How does a protein grip a surface where oily and charged groups sit side by side? Our target, an Xcc1710-like domain-containing protein from Burkholderiales, poses that problem. A binder must cover nonpolar side chains without burying their charged neighbors unpaired. Ours is a nanobody, and every structure and binding effect described here is a computational prediction rather than a laboratory measurement.

The target: MKLQSDPHSGANTITGYGDGYVEINQTPYAHAVLLSSDGAIAEWPVKTFEDLEAGHFSQMIDLKPELILIGTGKRQRFPKPELLKSLITAKIGFEIMDSQAACRTYNILVGEGRQVLLALIVEPN

The starting nanobody: QVQLQESGGGSVQAGGSLRLSCVASGSINSITLMDWYRQAPGKQRELVAGIYRSGMIVYGDFVKGRFTISRDNAKNTVYLQMDSLKPEDTAVYYCAATDFSLFPPPETYWGHGTQVTVSS

Modelled complex:
């Protein structure tokens, strides 16, 4: 008999990160991810910051996140406001930082029991 | 406001061991993460290991079980035990502490660094 897991037990955590990768629950990913602390890990189809389009942000709305962390790759860079319009209109809070800072912030928030959606650009080496 | 003092660096032969210490002082009540970074000449700073107030631990991929991070909360000290050292581990090792009480992005304080040199 399989036990159905509690959605909040075993929260997704980052166990490593560096140039070209993020490790989530000890599994490495070499591509951008959408990571929910209490939900799924999904591919985010963004290779570089320059690939960002409005659709990459509007897809997050149906996840109903309380806070979004956006990791923009090796440097903090701010998407044009037009790209973020759907999040602003939906009044969803977001914070923008470089991807390694986003990993650190994600783990701090998860370690303090907060629910977070991480949209993390992982630039190729 | 937060001061970090590293110690334990030095020179060692390949295959040897070193233990680094980092003592935090000052306004430390809001520190939620302490970690170690390293920087070799001509390279970018890279994560070695980190330990969160929650007890979560991260390691850089190059560590491969050779280094262990730990802490002593009573002494506000974080340790990095480095075993099976290789010449490519030669770098300045920096302690860092993250203060989450400041509004995002959180502030990171840096120590001055301690040199580790591994000779063949």
């Amino acid at each position: 008999m399989k036990l159905q897991s509690d959605p909040h037990s075993g929260a997704n955590t980052i166990t490593g990160y560096g140039d070209g990768y993020v490790e989530i629950n000890q599994t490495p990913y070499a591509h951008a991810v959408l990571l929910s602390s209490d939900g799924a890990i999904a591919e985010w189809p963004v290779k570089t910051f320059e690939d960002l389009e409005a659709g990459h942000f509007s897809q997050m709305i149906d996840l109903k996140p309380e806070l979004i962390l956006i990791g923009t790759g090796k440097r903090q860079r701010f998407p044009k406001p037009e790209l973020l319009k759907s999040l602003i209109t939906a009044k969803i809070g977001f914070e923008i930082m470089d991807s390694q800072a986003a990993c650190r912030t994600y783990n701090i928030l998860v370690g303090e029991g907060r629910q977070v959606l991480l949209a993390l650009i992982v630039e190729p080496n | 406001q937060v001061q970090l003092q590293e110690s334990g660096g030095g020179s060692v032969q390949a295959g040897g061991s070193l233990r680094l210490s980092c003592v935090a002082s000052g306004s430390i009540n809001s520190i939620t993460l302490m970690d170690w970074y390293r920087q070799a000449p001509g390279k970018q700073r890279e994560l070695v290991a980190g330990i969160y107030r929650s007890g979560m631990i991260v390691y850089g991929d190059f560590v491969k079980g050779r280094f262990t991070i730990s802490r002593d909360n009573a002494k506000n000290t974080v340790y990095l035990q480095m075993d099976s050292l290789k010449p490519e581990d030669t770098a300045v090792y920096y302690c860092a502490a993250t203060d989450f009480s400041l509004f995002p992005p959180p502030e990171t304080y840096w120590g001055h660094g301690t040199q580790v040199t591994v000779s063949s």

Numbering runs sequentially along each chain, not by an antibody convention. The target presents a helix carrying R104, N107, I108 and E112, with T15, Y17 and E95 on nearby strands. Each variant is built on, and compared with, the best so far, our working design. Mutations are always in the nanobody.

## Variant 1

We begin with L33I + F100Y, which is predicted to boost binding. In CDR1, I33 keeps leucine's contact with target R104 and adds I108. In CDR3, Y100 still rests on I108 but trades L109 for T105, a polar neighbor that may suit its hydroxyl.

Target R104 also changes partners, losing a hydrogen bond from binder Y37 while gaining one from T98 and a salt bridge with D35. Binder R53 loses its salt bridge to target E112. We cannot divide the credit, and both mutations enter the working design.

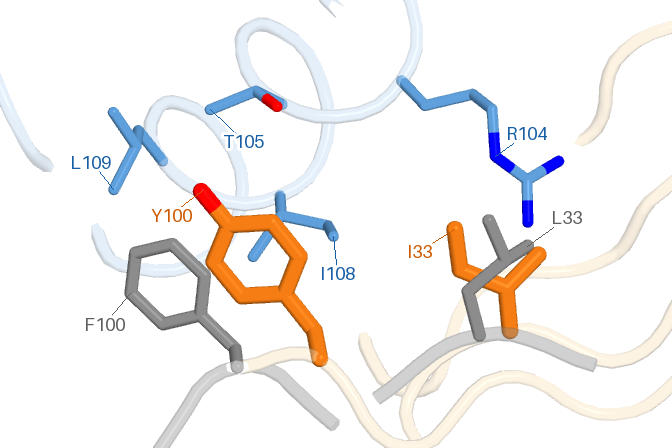
L33I + F100Y beside target R104, T105, I108 and L109, with old side chains gray, new ones orange and target residues blue. Each close-up shows one of several predicted models, with close polar atoms joined by dashes; the text goes by what most predictions agree on, which may be fewer bonds.

## Variant 2

With Y52F + Y59Q in CDR2, predicted binding is sharply reduced, and no reliable complex emerges. Y52 lay against target N107 and I108, and phenylalanine removes only its hydroxyl. Y59 bonded to target T15 backbone to backbone, which glutamine could also do, so the contacts leave the cause unclear.

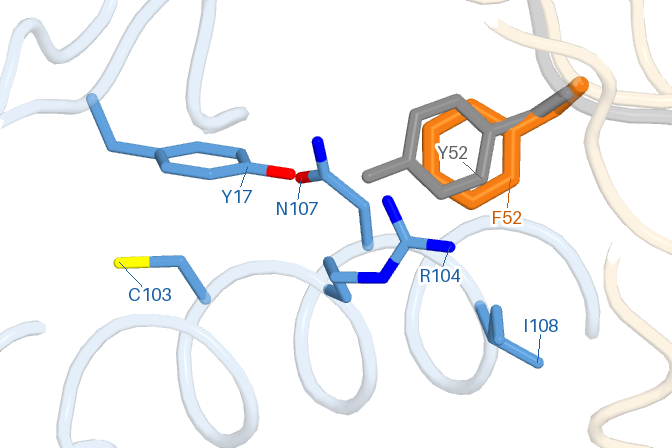
Y52F overlaid on the earlier pose, near target R104, N107 and I108.

## Variant 3

S54D + T98D scores far below the working design, with no dependable placement. S54 sat against target G111, and T98 hydrogen-bonded to R104. Aspartate might seem a natural partner for arginine, but binder D35 already fills that role, and another negative charge may be costly to bury.

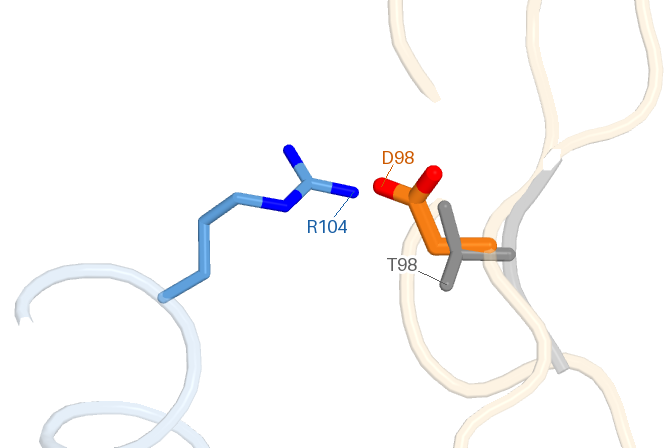
T98D overlaid on the earlier pose, beside target R104.

## Variant 4

For M56I + D99N, the predicted effect is strongly positive. In CDR2, I56 keeps methionine's contacts with target T13 and N107 but gives up V110. A branched, less flexible side chain may settle there at lower cost. Position 99 has no persistent target contact before or after, though losing its charge could matter indirectly. We carry both forward.

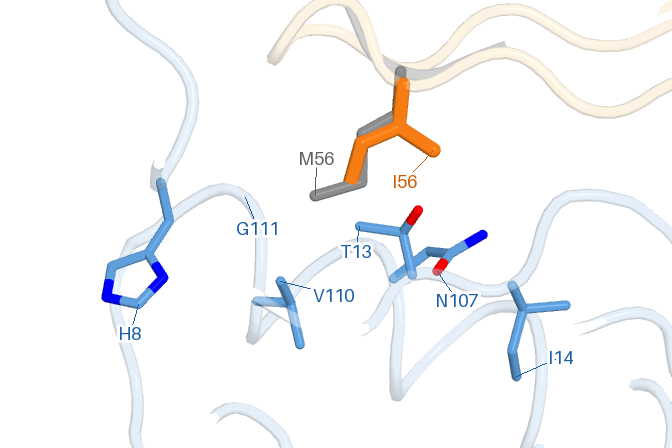
M56I among target T13, N107 and V110.

## Variant 5

Y52F + I56M is predicted to diminish binding greatly, leaving the binder's position uncertain. Y52 had been touching target R104, N107 and I108, while I56 touched T13 and N107. Methionine has supported a complex before, so suspicion falls on the missing hydroxyl, although it is not tested alone.

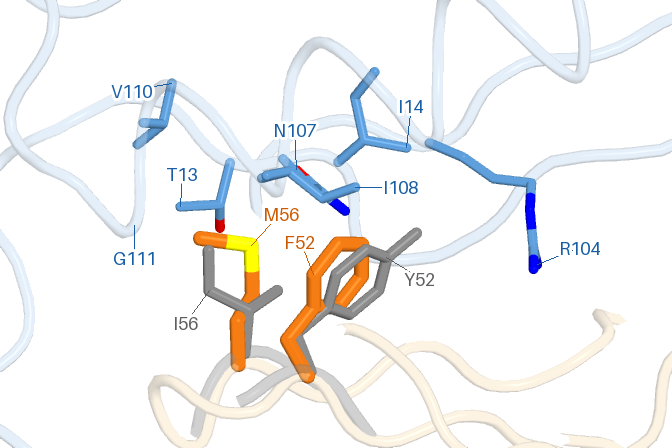
Y52F + I56M overlaid on the earlier pose, near target T13, R104, N107 and I108.

## Variant 6

Next comes S54T + Y100S, and predicted binding falls steeply, without a trustworthy pose. Serine cannot replace the ring that covered target T105 and I108. Threonine, meanwhile, may crowd the close approach to G111.

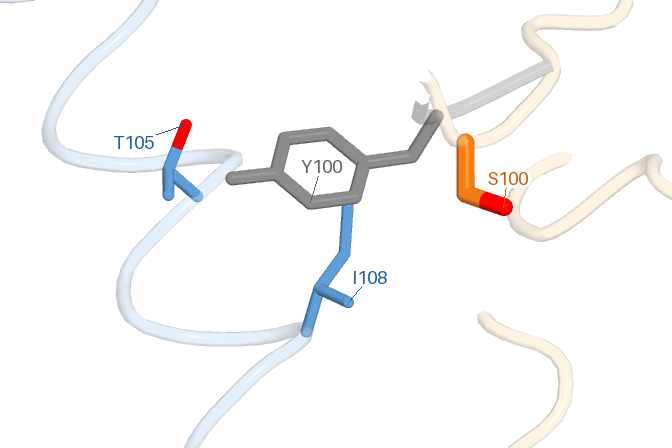
Y100S overlaid on the earlier pose, beside target T105 and I108.

## Variant 7

R53E + S54A + Y59D scores far lower and yields no convincing complex. R53 had no lasting target contact, S54 met G111, and Y59 bonded to T15. Together these mutations make CDR2 more negative, perhaps a liability near target E112.

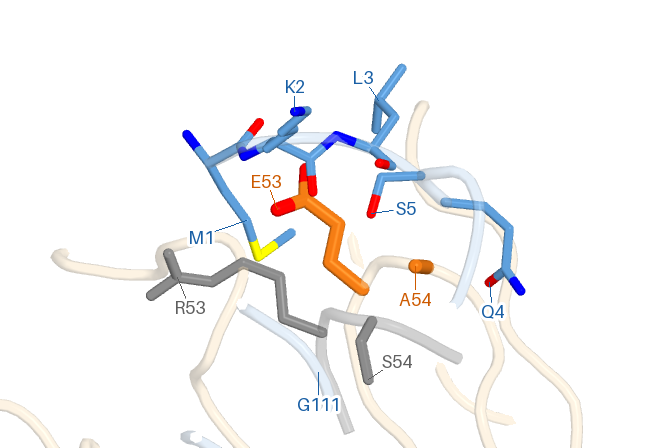
R53E + S54A overlaid on the earlier pose, near target G111 and residues M1 to S5.

## Variant 8

The predicted effect of S54Q + T98I is strongly negative, and the pose is unreliable. Isoleucine cannot supply threonine's side-chain hydrogen bond to target R104, and glutamine may be too long for the spot against G111.

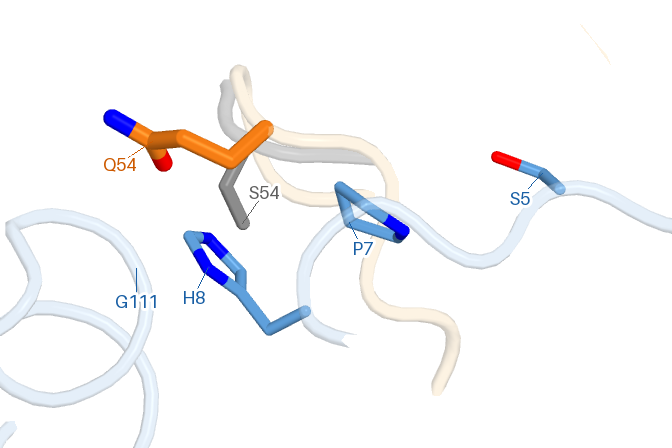
S54Q near target S5, P7, H8 and G111.

## Variant 9

Under I33V + D35N + Y52F, predicted binding is much reduced, and the nanobody docks differently. Position 33 leaves target R104 and I108 for F78. N35 hydrogen-bonds to Q76 in place of the R104 salt bridge, and F52 moves to E95, I96 and M97. All three original residues touched R104, so altering them together plausibly releases that anchor.

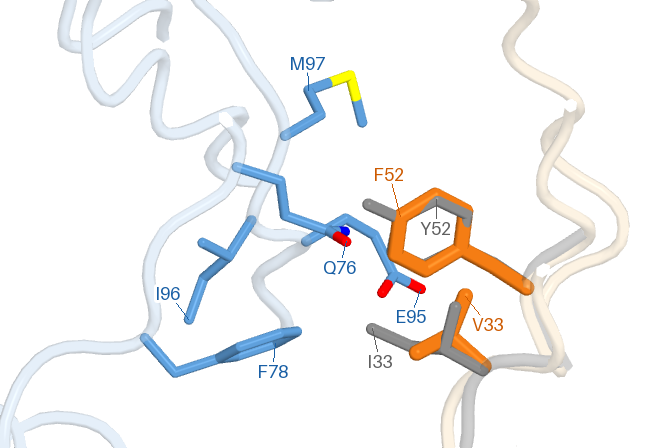
I33V + Y52F with the old binder laid onto the new pose, near target F78, E95, I96 and M97.

## Variant 10

I28R + D35T is predicted to diminish binding severely, and no clear docking remains. I28 made no sustained contact, whereas D35 paired with target R104. Losing that negative charge is the likelier explanation.

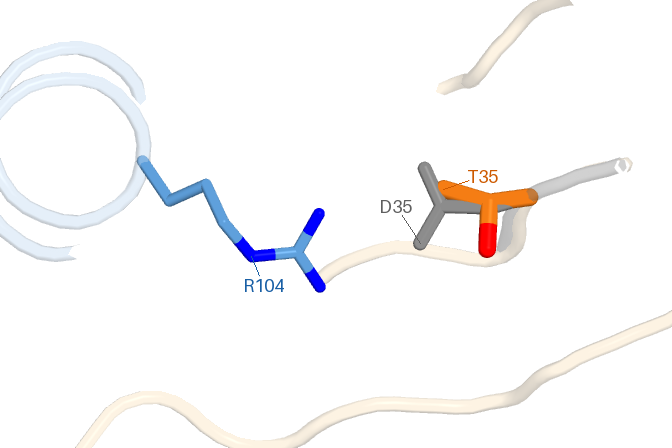
D35T overlaid on the earlier pose, beside target R104.

## Variant 11

Y59F + T98V scores far below the working design. F59 preserves the backbone hydrogen bond to target T15, but V98 only grazes R104. Valine has nearly threonine's shape, with a methyl replacing the hydroxyl, which suggests that the lost hydrogen bond matters.

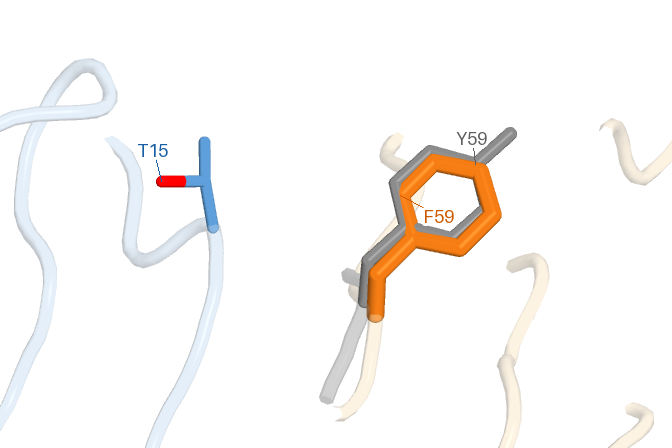
Y59F beside target T15.

## Variant 12

With S54L + Y100A, predicted binding drops sharply and the complex is poorly defined. Leucine adds bulk against target G111, while alanine strips the aromatic cover from T105 and I108. Either could be responsible.

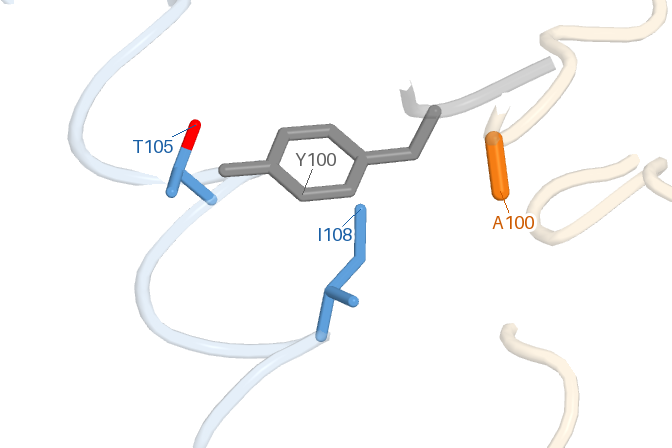
Y100A overlaid on the earlier pose, beside target T105 and I108.

## Variant 13

V58I + F103L has a large negative predicted effect. I58 keeps target T15 and adds Y17, while L103 loses phenylalanine's faint touch on E95. Binder Y100 also slips off T105. CDR3 may have shifted, but these modest changes do not fully explain the drop.

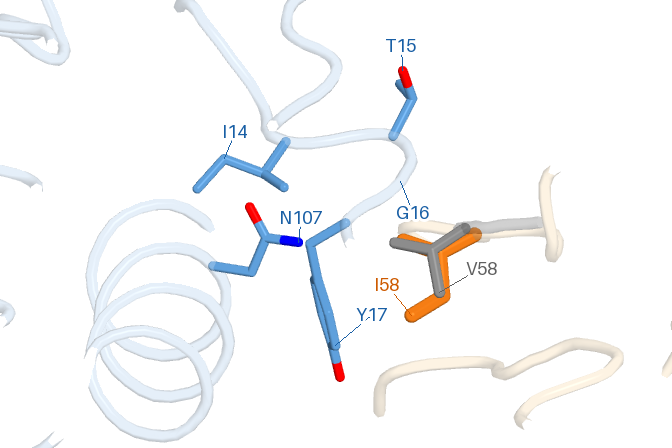
V58I near target T15 and Y17.

## Variant 14

Y52G + Y59S scores much lower, with no credible binding geometry. Glycine removes the ring that spanned target R104, N107 and I108. Serine could retain the backbone bond to T15, but both mutations may loosen CDR2.

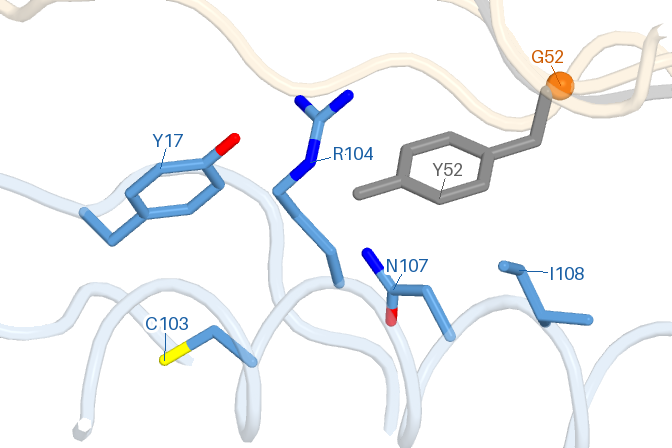
Y52G overlaid on the earlier pose, near target R104, N107 and I108.

## Variant 15

For Y52P + I56E, predicted binding is heavily reduced and the docking unresolved. Proline removes the same ring from the target helix and constrains the binder's backbone. Glutamate puts charge where isoleucine packed against target T13 and N107.

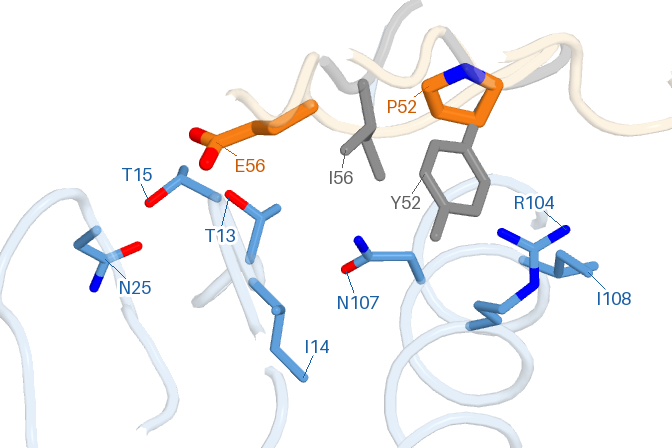
Y52P + I56E overlaid on the earlier pose, near target T13, R104, N107 and I108.

## Variant 16

D35S + G55R + I56K is predicted to diminish binding greatly, with no settled pose. Serine forfeits the salt bridge to target R104, and lysine brings charge to the uncharged T13 and N107. G55 had no regular contact, but glycine may help the loop turn.

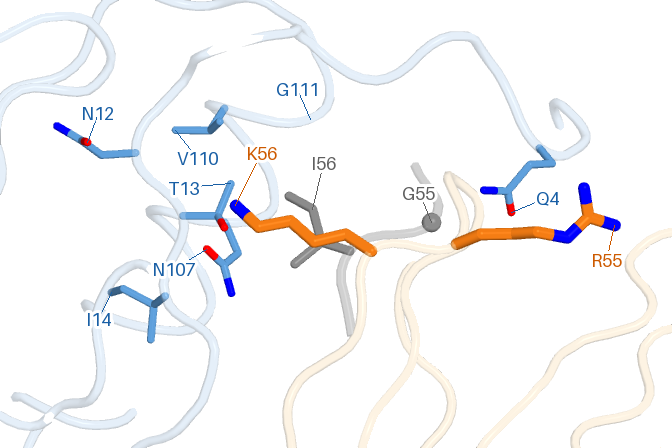
G55R + I56K overlaid on the earlier pose, near target T13, N107 and V110.

## Variant 17

With T32K + L102R + P106S, predicted binding is improved. T32 in CDR1 only brushed target I108, whereas K32 lies against it and forms a salt bridge with E112. L102 in CDR3 had no stable contact, whereas R102 packs against target E95 and pairs with its charge. Position 106 stays out of steady contact. The new salt bridges are a plausible explanation, though neither is isolated, and we keep all three mutations.

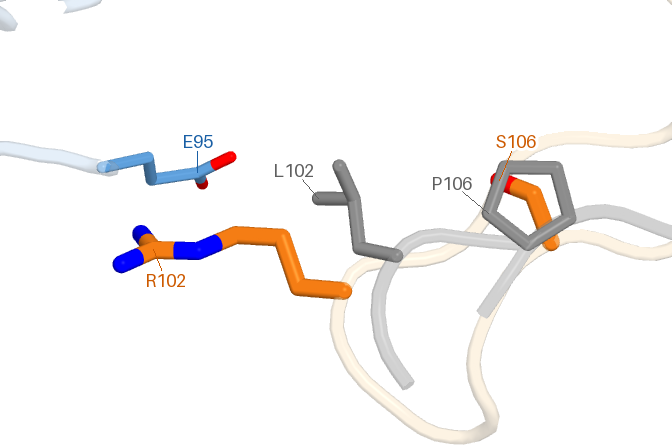
L102R + P106S, with target E95.

## What this target wants

That last variant is the best overall, scoring far above the start. It carries T32K + L33I + M56I + D99N + Y100 in place of F100, along with L102R + P106S, and its modelled interface is confident.

The final nanobody: QVQLQESGGGSVQAGGSLRLSCVASGSINSIKIMDWYRQAPGKQRELVAGIYRSGIIVYGDFVKGRFTISRDNAKNTVYLQMDSLKPEDTAVYYCAATNYSRFPPSETYWGHGTQVTVSS

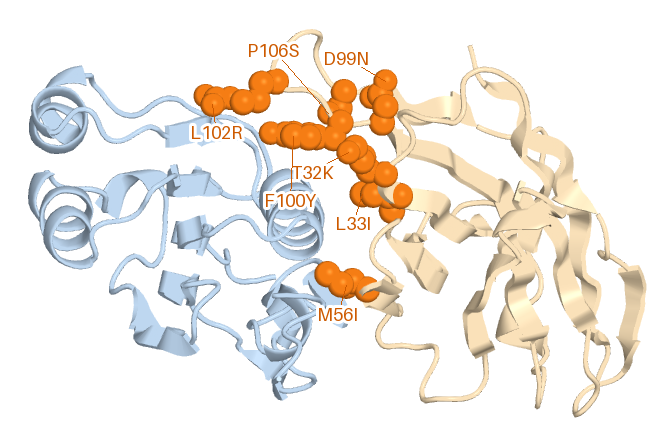
The final complex, with the target pale blue, the binder pale orange and side chains that differ from the start as orange spheres.

The predictions favor surrounding target R104 with an acid at binder position 35 and a hydroxyl at 98. They favor branched nonpolar side chains at 33 and 56, and tyrosines at 52 and 100 along the helix. Long, positive side chains at 32 and 102 reach target E112 and E95. A small serine at 54 fits against G111, while binder L47, V58, the Y59 backbone and D61 hold the target's strands.

The predictions disfavor removing R104's polar partners, replacing either tyrosine on the helix, enlarging position 54 or charging position 56. Because mutations always came in groups, these preferences remain inferences. Together they suggest covering the nonpolar patch closely and giving each neighboring charge a partner.